# Nanobody substitutions against a PIN domain-containing protein

The target was a PIN domain-containing protein, whose fold is commonly found in ribonucleases. The site covered strands at the edge of its sheet, along with neighbouring loops and helices.

Target sequence: MRTIFIDTWGWINLFNRQECHHQQVSQIYQDIRNTHGTIITTDYVLDEVYTLLFKRVPFETAQKALEAISEAIERGYVSVIWMTPERFEATQELRRKFHDKPNISFTDLSSMVVMRELGISEILTGDAHFTHVGMGFVLLP

Starting nanobody (VHH), numbered sequentially along the chain: QVQLQESGGGLVQPGGSLRLSCAASGSISSMNVLGWYRQPPGKQREWVATILLNGGLFYADSVKGRFAISRDNAKNTVYLQMNDLKPEDTAVYYCNAQRGINQSWGQGTQVTVSS

Computed backbone of the complex, before any changes:
């Protein structure tokens, strides 16, 4: 069973048709769904997604995206991993380890913690930071 | 909120087996994420195993091939079958269930593996 992580960039490109990578991201998402794969994300990622969608697209478009995400979660296509105190502390540790890379956001570090914990290597993102940390992550597309 | 109750912990010799149960006060059939965690003595709680709504299974490297998570939706129960137990498996084991924004933890059950 294929498992991928989707970060903020991935969700935005999925739901905003005007993003230049929308078509590629949509195809990857559809392929995972059609092969009964597993999609993982976090509450921190969704916080960013919900914030950005309402800033970048019309209200009704953002509302439909939220409804689609909620339905995917309810039906089990997408699983949301909550940031626990333990994951938060592990994220702080990664912040200290990668002190030389201040442009990696805390949310990205928290995603790395979850991916490491669950053994997930593939991430749907446009952020090359995931390849710069030497943790074996592979970018999609 | 679903309430969770773990059971099945105890004292076991190395190489032995235990089966942990986690009984839920309500339906687990719609729970997106069900999992087991453990807290070894003097350490932070760590993830052990996860079963997703679509049947996806994930295990920490330290327990792969020895532990098996399962769910019985009719009994509203999550299980952790632990085989070939080692002293480093000694911990309080916690069950976790998540649906949407709701997350529930059990109070834990002690597993002790000593020679």
């Amino acid at each position: 069973m294929r498992t991928i992580f989707i970060d903020t960039w991935g969700w935005i490109n999925l739901f905003n048709r005007q993003e230049c990578h929308h078509q590629q991201v949509s195809q990857i998402y559809q392929d995972i769904r059609n092969t009964h794969g597993t999609i993982i994300t976090t509450d921190y990622v969704l916080d960013e997604v919900y914030t950005l969608l309402f800033k970048r697209v019309p209200f009704e478009t953002a509302q439909k995206a939220l409804e689609a995400i909620s339905e995917a979660i309810e039906r089990g296509y997408v699983s949301v991993i909550w940031m626990t105190p333990e994951r938060f502390e592990a994220t702080q540790e990664l912040r200290r380890k990668f002190h030389d890379k201040p442009n990696i956001s805390f949310t990205d570090l928290s995603s790395m913690v979850v991916m490491r914990e669950l053994g997930i290597s593939e991430i749907l993102t446009g952020d090359a930071h995931f390849t710069h940390v030497g943790m074996g992550f592979v970018l999609l597309p | 909120q679903v309430q969770l109750q773990e059971s099945g912990g105890g004292l076991v010799q190395p190489g032995g087996s235990l089966r942990l149960s986690c009984a839920a006060s309500g339906s687990i059939s719609s729970m997106n994420v069900l999992g087991w965690y453990r807290q070894p003595p003097g350490k932070q709680r760590e993830w052990v195993a996860t079963i997703l709504l679509n049947g996806g299974l994930f295990y920490a490297d330290s327990v792969k091939g020895r532990f098996a998570i399962s769910r019985d939706n009719a009994k509203n129960t999550v299980y952790l079958q632990m085989n070939d137990l080692k002293p480093e498996d000694t911990a309080v084991y916690y069950c976790n269930a998540q649906r949407g924004i709701n997350q529930s933890w059990g109070q834990g059950t002690q597993v002790t593996v000593s020679s």

The structures and binding effects described here, however believable, were computed and not measured.

At the start, the nanobody's CDR1 met target Ile73, CDR2 lay against target Thr3, Thr38, Gly76 and Ser79, and CDR3 gathered around target Trp82. Framework residues reached target Glu86, Arg87, Glu89, Glu117 and Leu118. All substitutions were in the nanobody, and each candidate was built on and compared with the best design so far, called the template.

## Candidate 1

With Asn54His + Gln98Tyr + Ile101Leu, computed binding went down. In the template, Asn54 hydrogen-bonded to target Thr38, Gln98 bonded to the backbone of target Val80, and both Gln98 and Ile101 rested on target Trp82. Replacing two amides with rings may have disturbed those bonds, but the candidate had no reliable pose to inspect.

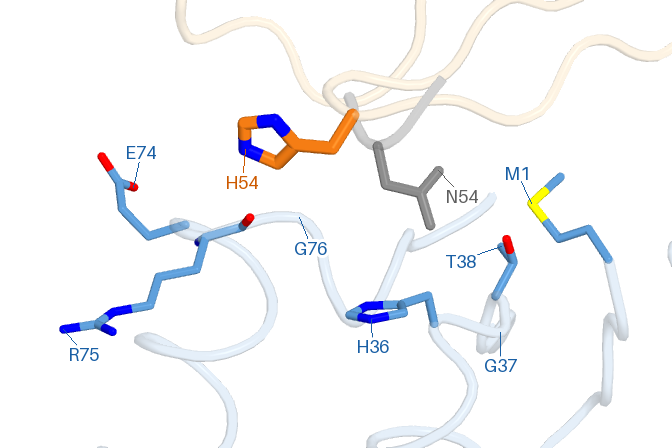
Asn54His near target Thr38 and Gly76, with the old side chain gray, the new one orange and target residues blue. Dashes in these pictures mark polar contacts in a single prediction; the description keeps to bonds found in a majority of the models.

## Candidate 2

Phe58His + Gln98Leu also sent computed binding down, and the docking was uncertain. Histidine put a smaller, more polar ring where Phe58 of CDR2 had leaned on target Thr3. Leucine's side chain could not supply Gln98's hydrogen bond to target Val80. Either change could have been responsible.

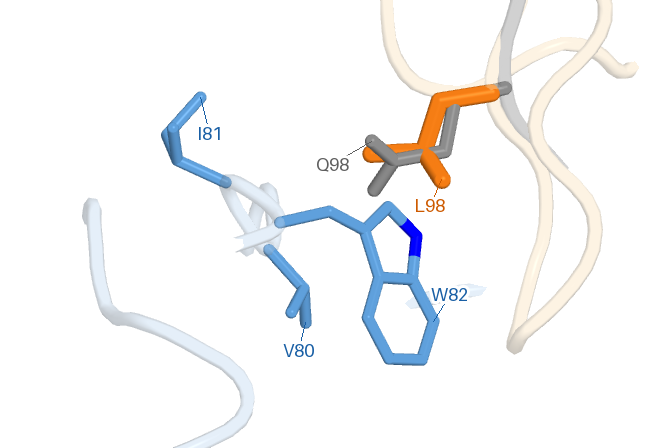
Gln98Leu, laid onto the template's pose, beside target Val80, Ile81 and Trp82.

## Candidate 3

Val33Gln + Arg99Lys made computed binding go up. In CDR1, Val33 had only grazed target residues 79 to 81, whereas the longer, polar Gln33 hydrogen-bonded to the backbone of target Val80. Lys99 brushed target Glu74, where Arg99 had made no lasting contact.

The new bond was a plausible source of the gain, though it was not tested alone. Framework Arg45 lost its packing and salt bridge with target Glu86, suggesting that this pairing was dispensable. This candidate became the template.

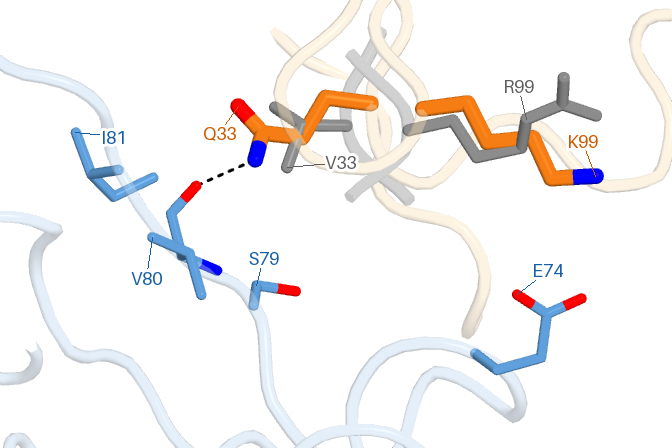
Val33Gln + Arg99Lys with target Glu74, Ser79, Val80 and Ile81.

## Candidate 4

For Asn54Phe + Phe58Ile + Gly100Ile, computed binding went down sharply. Phenylalanine could not replace Asn54's hydrogen bond to target Thr38, and isoleucine removed the ring that now lay on target Thr3 and Leu118. Ile100 added a branched side chain where CDR3 skimmed target Trp82. No dependable pose emerged to separate these effects.

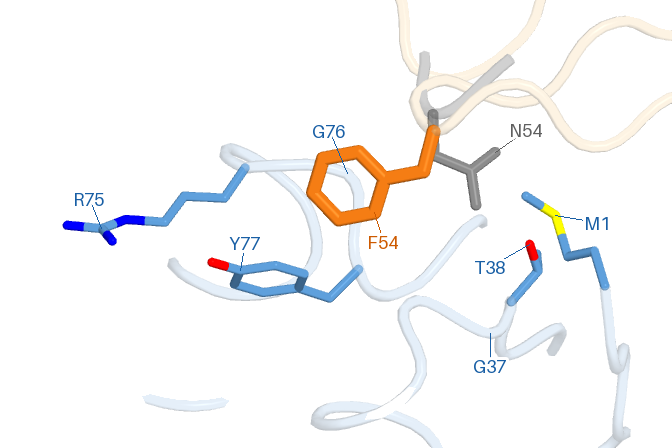
Asn54Phe near target Gly37, Thr38 and Gly76.

## Candidate 5

Phe58Glu + Gln98Phe took computed binding far down, leaving the nanobody's placement in doubt. Glutamate brought a charge to the spot where Phe58 had covered target Thr3 and Leu118, probably a poor match for that largely nonpolar surface. Phe98 put a rigid ring where a flexible glutamine had lain against target Trp82.

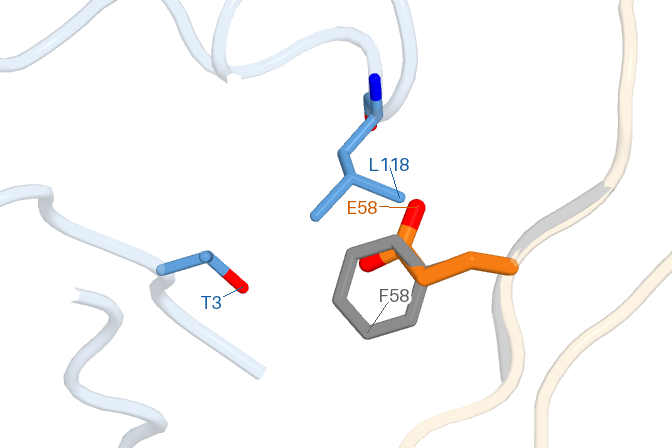
Phe58Glu, laid onto the template's pose, with target Thr3 and Leu118.

## Candidate 6

Under Leu52Arg + Asn54His, computed binding went down steeply. Both positions were in CDR2, where Leu52 had sat against target Ser79 and Asn54 had bonded to target Thr38. A long, charged arginine may have been hard to accommodate against the sheet, and histidine may have missed the bond. The modelled complex was too uncertain to confirm either idea.

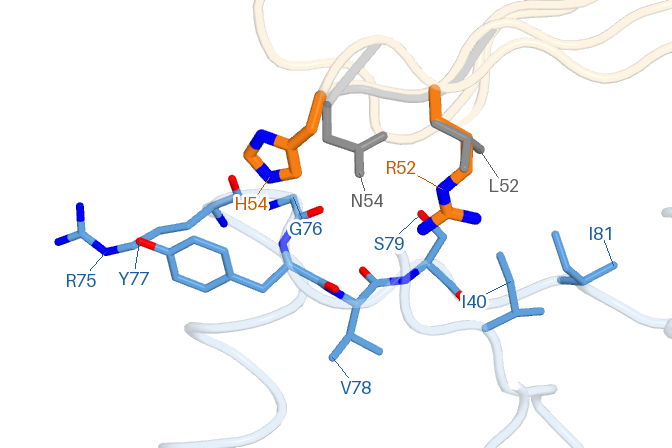
Leu52Arg + Asn54His, laid onto the template's pose, near target Ile40, Gly76 and Ser79.

## Candidate 7

Tyr59Phe + Gly100Ala brought computed binding down by a wide margin, with no settled pose. Tyr59 had made only glancing contact with target Glu117, as had Gly100 with target Trp82, so the contacts did not explain the result. One possibility was that CDR3 needed a backbone shape that only glycine adopts easily.

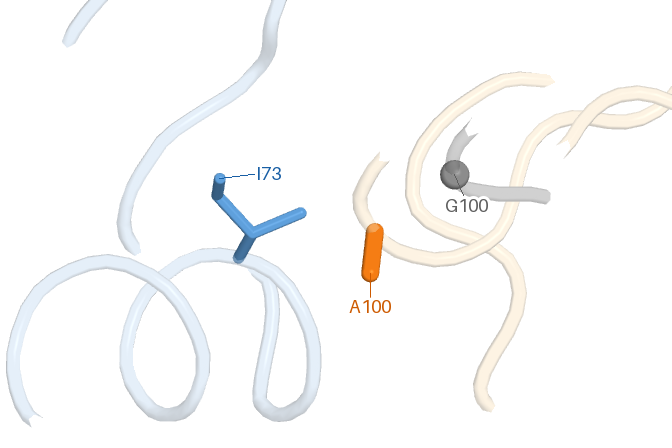
Gly100Ala with target Ile73.

## Candidate 8

With Asn32Gln + Gln98Arg, computed binding went up. Asn32 in CDR1 had packed against target Ile73 and bonded to its backbone, while Gln32 merely brushed target Ile73 and Glu74. Arg98 lay on target Trp82, as Gln98 had.

The contacts therefore offered no clear reason for the gain. Arginine's flat, positive end can interact favorably with a tryptophan ring, but its contribution was not isolated. Both substitutions entered the template.

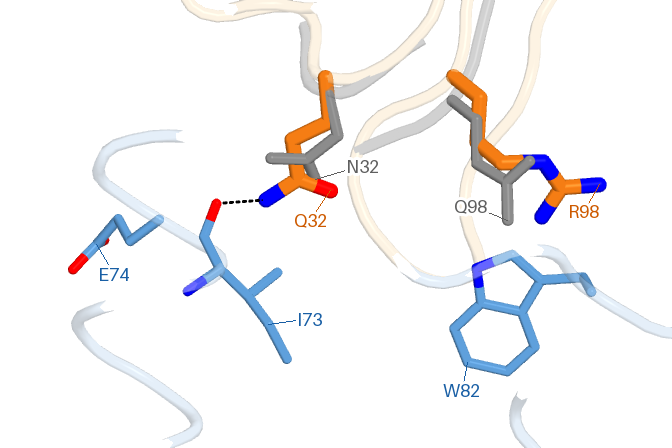
Asn32Gln + Gln98Arg with target Ile73, Glu74 and Trp82.

## Candidate 9

Leu52Gln + Asn54His drove computed binding a long way down, and no trustworthy complex formed in the model. Glutamine was neutral but still polar, unlike the leucine that had rested on target Ser79. Because His54 again replaced the partner of target Thr38, the losses here and in candidate 6 could not be assigned to position 52.

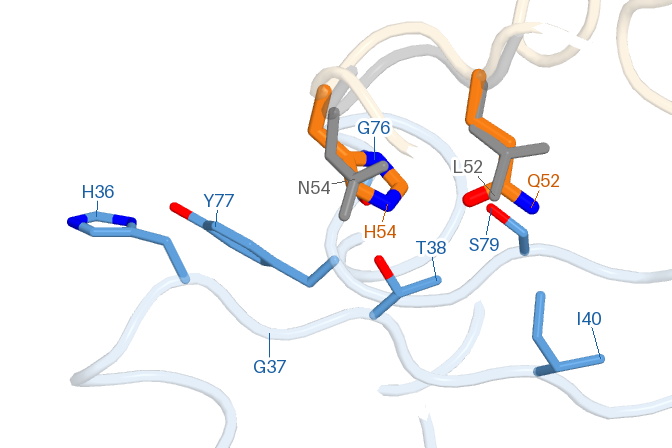
Leu52Gln + Asn54His, laid onto the template's pose, near target Thr38, Ile40 and Ser79.

## Candidate 10

On making Gly56Ala + Ile101Pro + Asn102Arg, computed binding went up. Gly56 in CDR2 had hardly reached target Thr38, but alanine's methyl group nestled against target Met1 and Thr38. Pro101 kept the contact that Ile101 had made with target Trp82 and may have stiffened CDR3. Position 102 had no persistent target contact before or after.

Added packing and a firmer loop were both reasonable explanations. All three substitutions were carried forward in the new template.

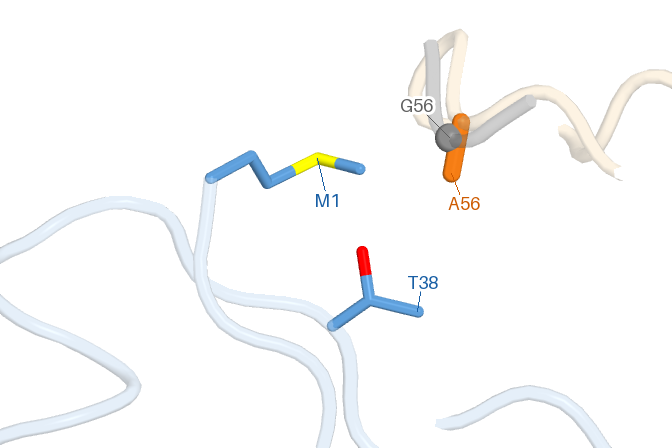
Gly56Ala with target Met1 and Thr38.

## Candidate 11

Leu53Lys + Gly100Ala pushed computed binding down heavily, and the binding mode was unresolved. Leu53 of CDR2 had covered target Gly76, a patch of exposed backbone with no charge to complement lysine. In this template the backbone of Gly100 hydrogen-bonded to target Trp82, so even an added methyl group might have upset a useful loop geometry.

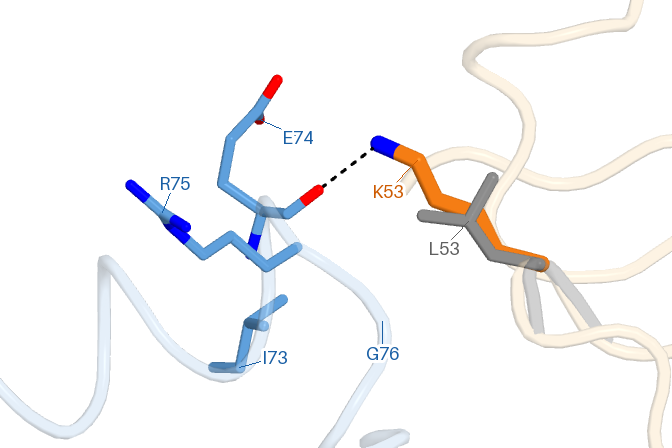
Leu53Lys near target Glu74, Arg75 and Gly76.

## Candidate 12

Ser30Gly + Gln103Glu left computed binding essentially unchanged. Neither position, in CDR1 and CDR3 respectively, held a steady contact with the target before or after. That probably explained why removing one side chain and charging another mattered so little. The template was retained.

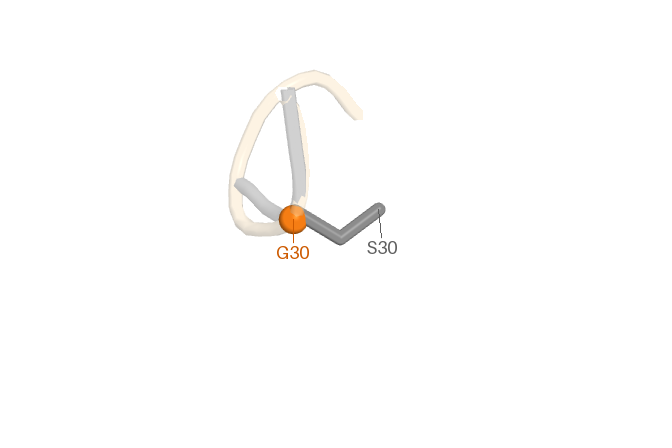
Ser30Gly, with no target residue close enough to be drawn.

## Candidate 13

After Leu53Gly + Phe58Leu, computed binding went down markedly. Glycine removed the side chain covering target Gly76, and leucine offered target Thr3 and Leu118 less surface than the flat phenylalanine ring. Thinner nonpolar packing at two CDR2 positions was a likely cause, although the candidate could not be placed with confidence.

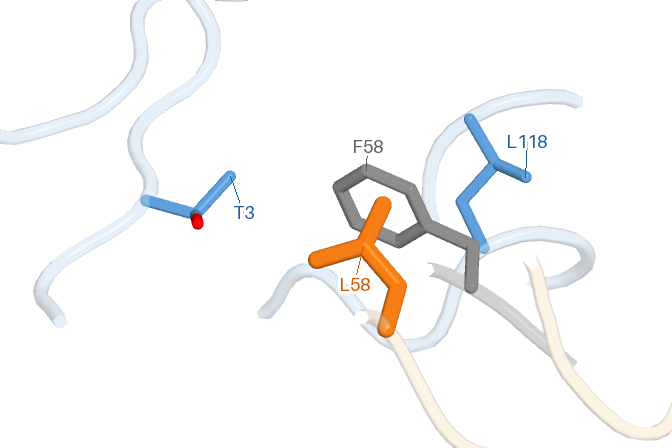
Phe58Leu with target Thr3 and Leu118.

## Candidate 14

Leu53Tyr + Gly100Asp sent computed binding far down. Tyr53 extended leucine's contact with target Gly76 to target Arg75. Asp100 packed against and hydrogen-bonded to target Trp82, where Gly100 had bonded through its backbone. Framework Gln44 gained a bond to target Glu89, but Pro101 came off target Trp82.

The added contacts did not translate into a better prediction. Displacing Pro101, straining the loop or partly burying a charge may have outweighed them.

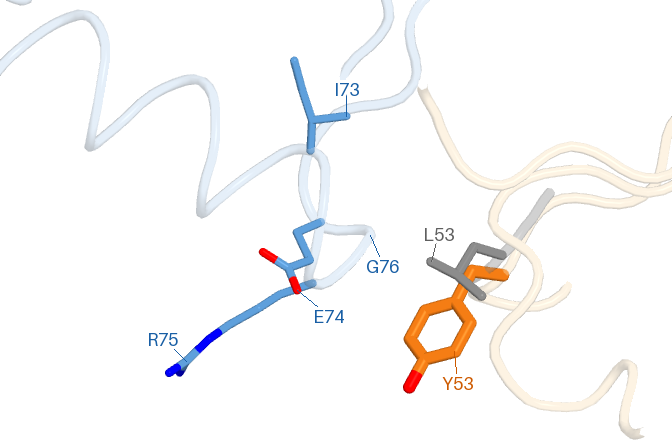
Leu53Tyr near target Glu74, Arg75 and Gly76.

## Candidate 15

With Tyr59Arg + Arg98Leu + Gly100Asn, computed binding went down sharply and the pose became unreliable. Tyr59 had no steady target contact to lose. The other two substitutions altered residues that held target Trp82: leucine lacked arginine's reach and charge, and asparagine may have distorted the backbone that made the hydrogen bond.

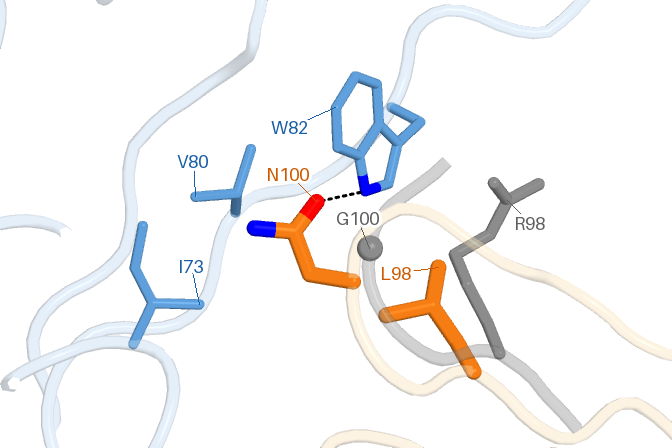
Arg98Leu + Gly100Asn near target Ile73, Val80 and Trp82.

## Candidate 16

Leu53Asn + Phe58Tyr took computed binding steeply down, without a convincing pose. Asparagine was close to leucine in size but presented a polar amide to target Gly76. Tyrosine kept the ring that had met target Thr3 and Leu118 while adding a hydroxyl. Both made this face of CDR2 more polar, which may have suited it poorly.

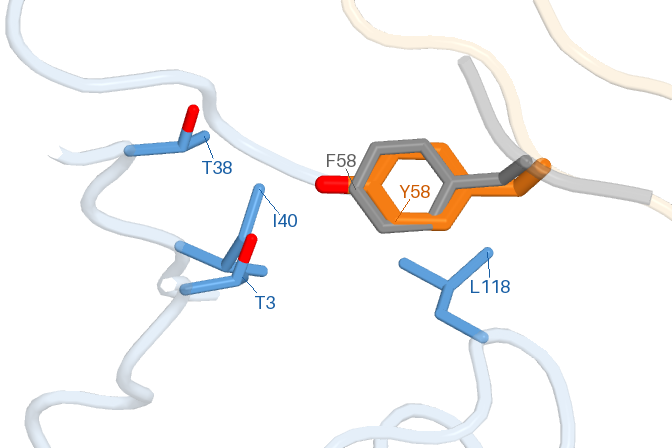
Phe58Tyr with target Thr3, Thr38, Ile40 and Leu118.

## Candidate 17

For Gln32Asn + Leu52Phe, computed binding went down. Restoring Asn32 turned a faint touch on target Ile73 back into a hydrogen bond with its backbone. Phe52 spread across target Ile40, Ser79 and Ile81, whereas leucine had packed only against target Ser79.

These richer contacts did not account for the decline. The larger ring may have crowded the interface, or the reversion may have undone part of candidate 8's gain.

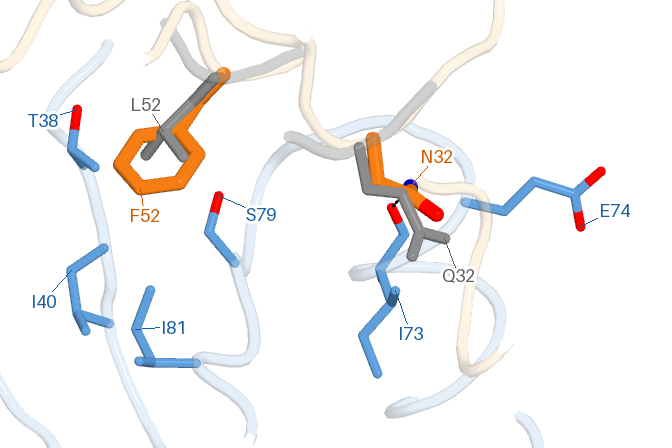
Gln32Asn + Leu52Phe with target Ile40, Ile73, Ser79 and Ile81.

## Candidate 18

Leu53Gln + Phe58Trp brought computed binding down by a large margin. Glutamine placed a polar group where leucine had covered target Gly76, and tryptophan may have been too bulky for phenylalanine's place on target Thr3 and Leu118. The model gave no firm placement to distinguish the two.

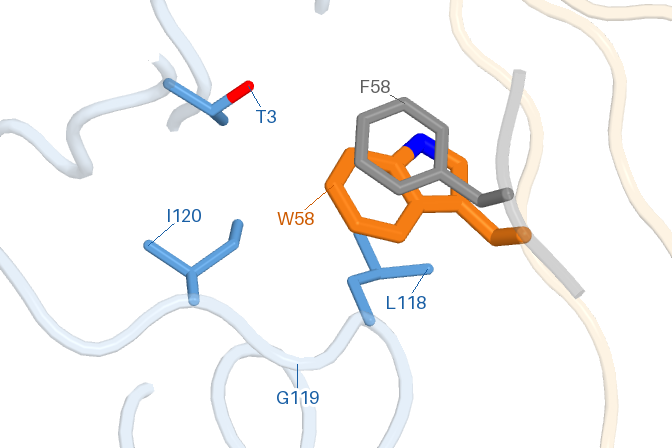
Phe58Trp with target Thr3, Leu118, Gly119 and Ile120.

## The final design

Candidate 10 was the best overall, carrying Asn32Gln + Val33Gln + Gly56Ala + Gln98Arg + Arg99Lys + Ile101Pro + Asn102Arg. Its computed binding was far above that of the starting nanobody, and its interface was predicted with confidence.

Final sequence: QVQLQESGGGLVQPGGSLRLSCAASGSISSMQQLGWYRQPPGKQREWVATILLNGALFYADSVKGRFAISRDNAKNTVYLQMNDLKPEDTAVYYCNARKGPRQSWGQGTQVTVSS

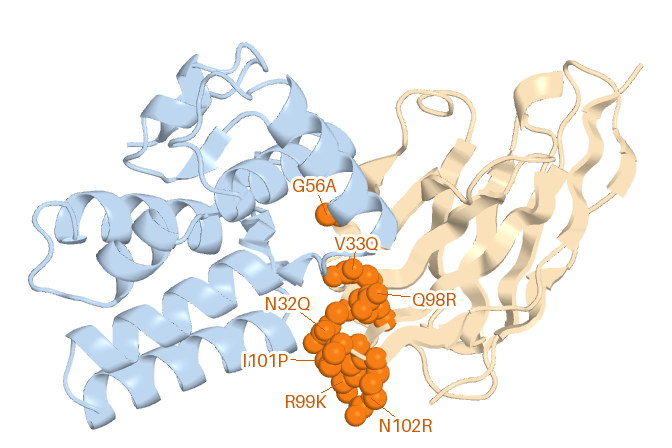
The final complex, with the target pale blue, the nanobody pale orange and side chains that differ from the start as orange spheres.

## What the predictions favored

Because substitutions were always combined, the preferences at individual positions remained inferences. Around target Trp82, the predictions favored a long, positive Arg98, a compact Pro101 and a glycine at 100 that bonded through its backbone. In CDR1 they favored a polar side chain, Gln33, long enough to reach the backbone of target Val80.

CDR2 did best with leucines at 52 and 53 against target Ser79 and Gly76, a small Asn54 amide bonded to target Thr38, an Ala56 methyl against target Met1 and Thr38, and Phe58 over target Thr3 and Leu118. Framework Trp47, never varied, added aromatic packing on target Glu117 and Leu118.

The changes to avoid were any side chain at 100, leucine or an aromatic ring at 98, and replacements at 52, 53, 54 or 58, even conservative ones. Every candidate carrying one of these had lower computed binding, including those that gained contacts.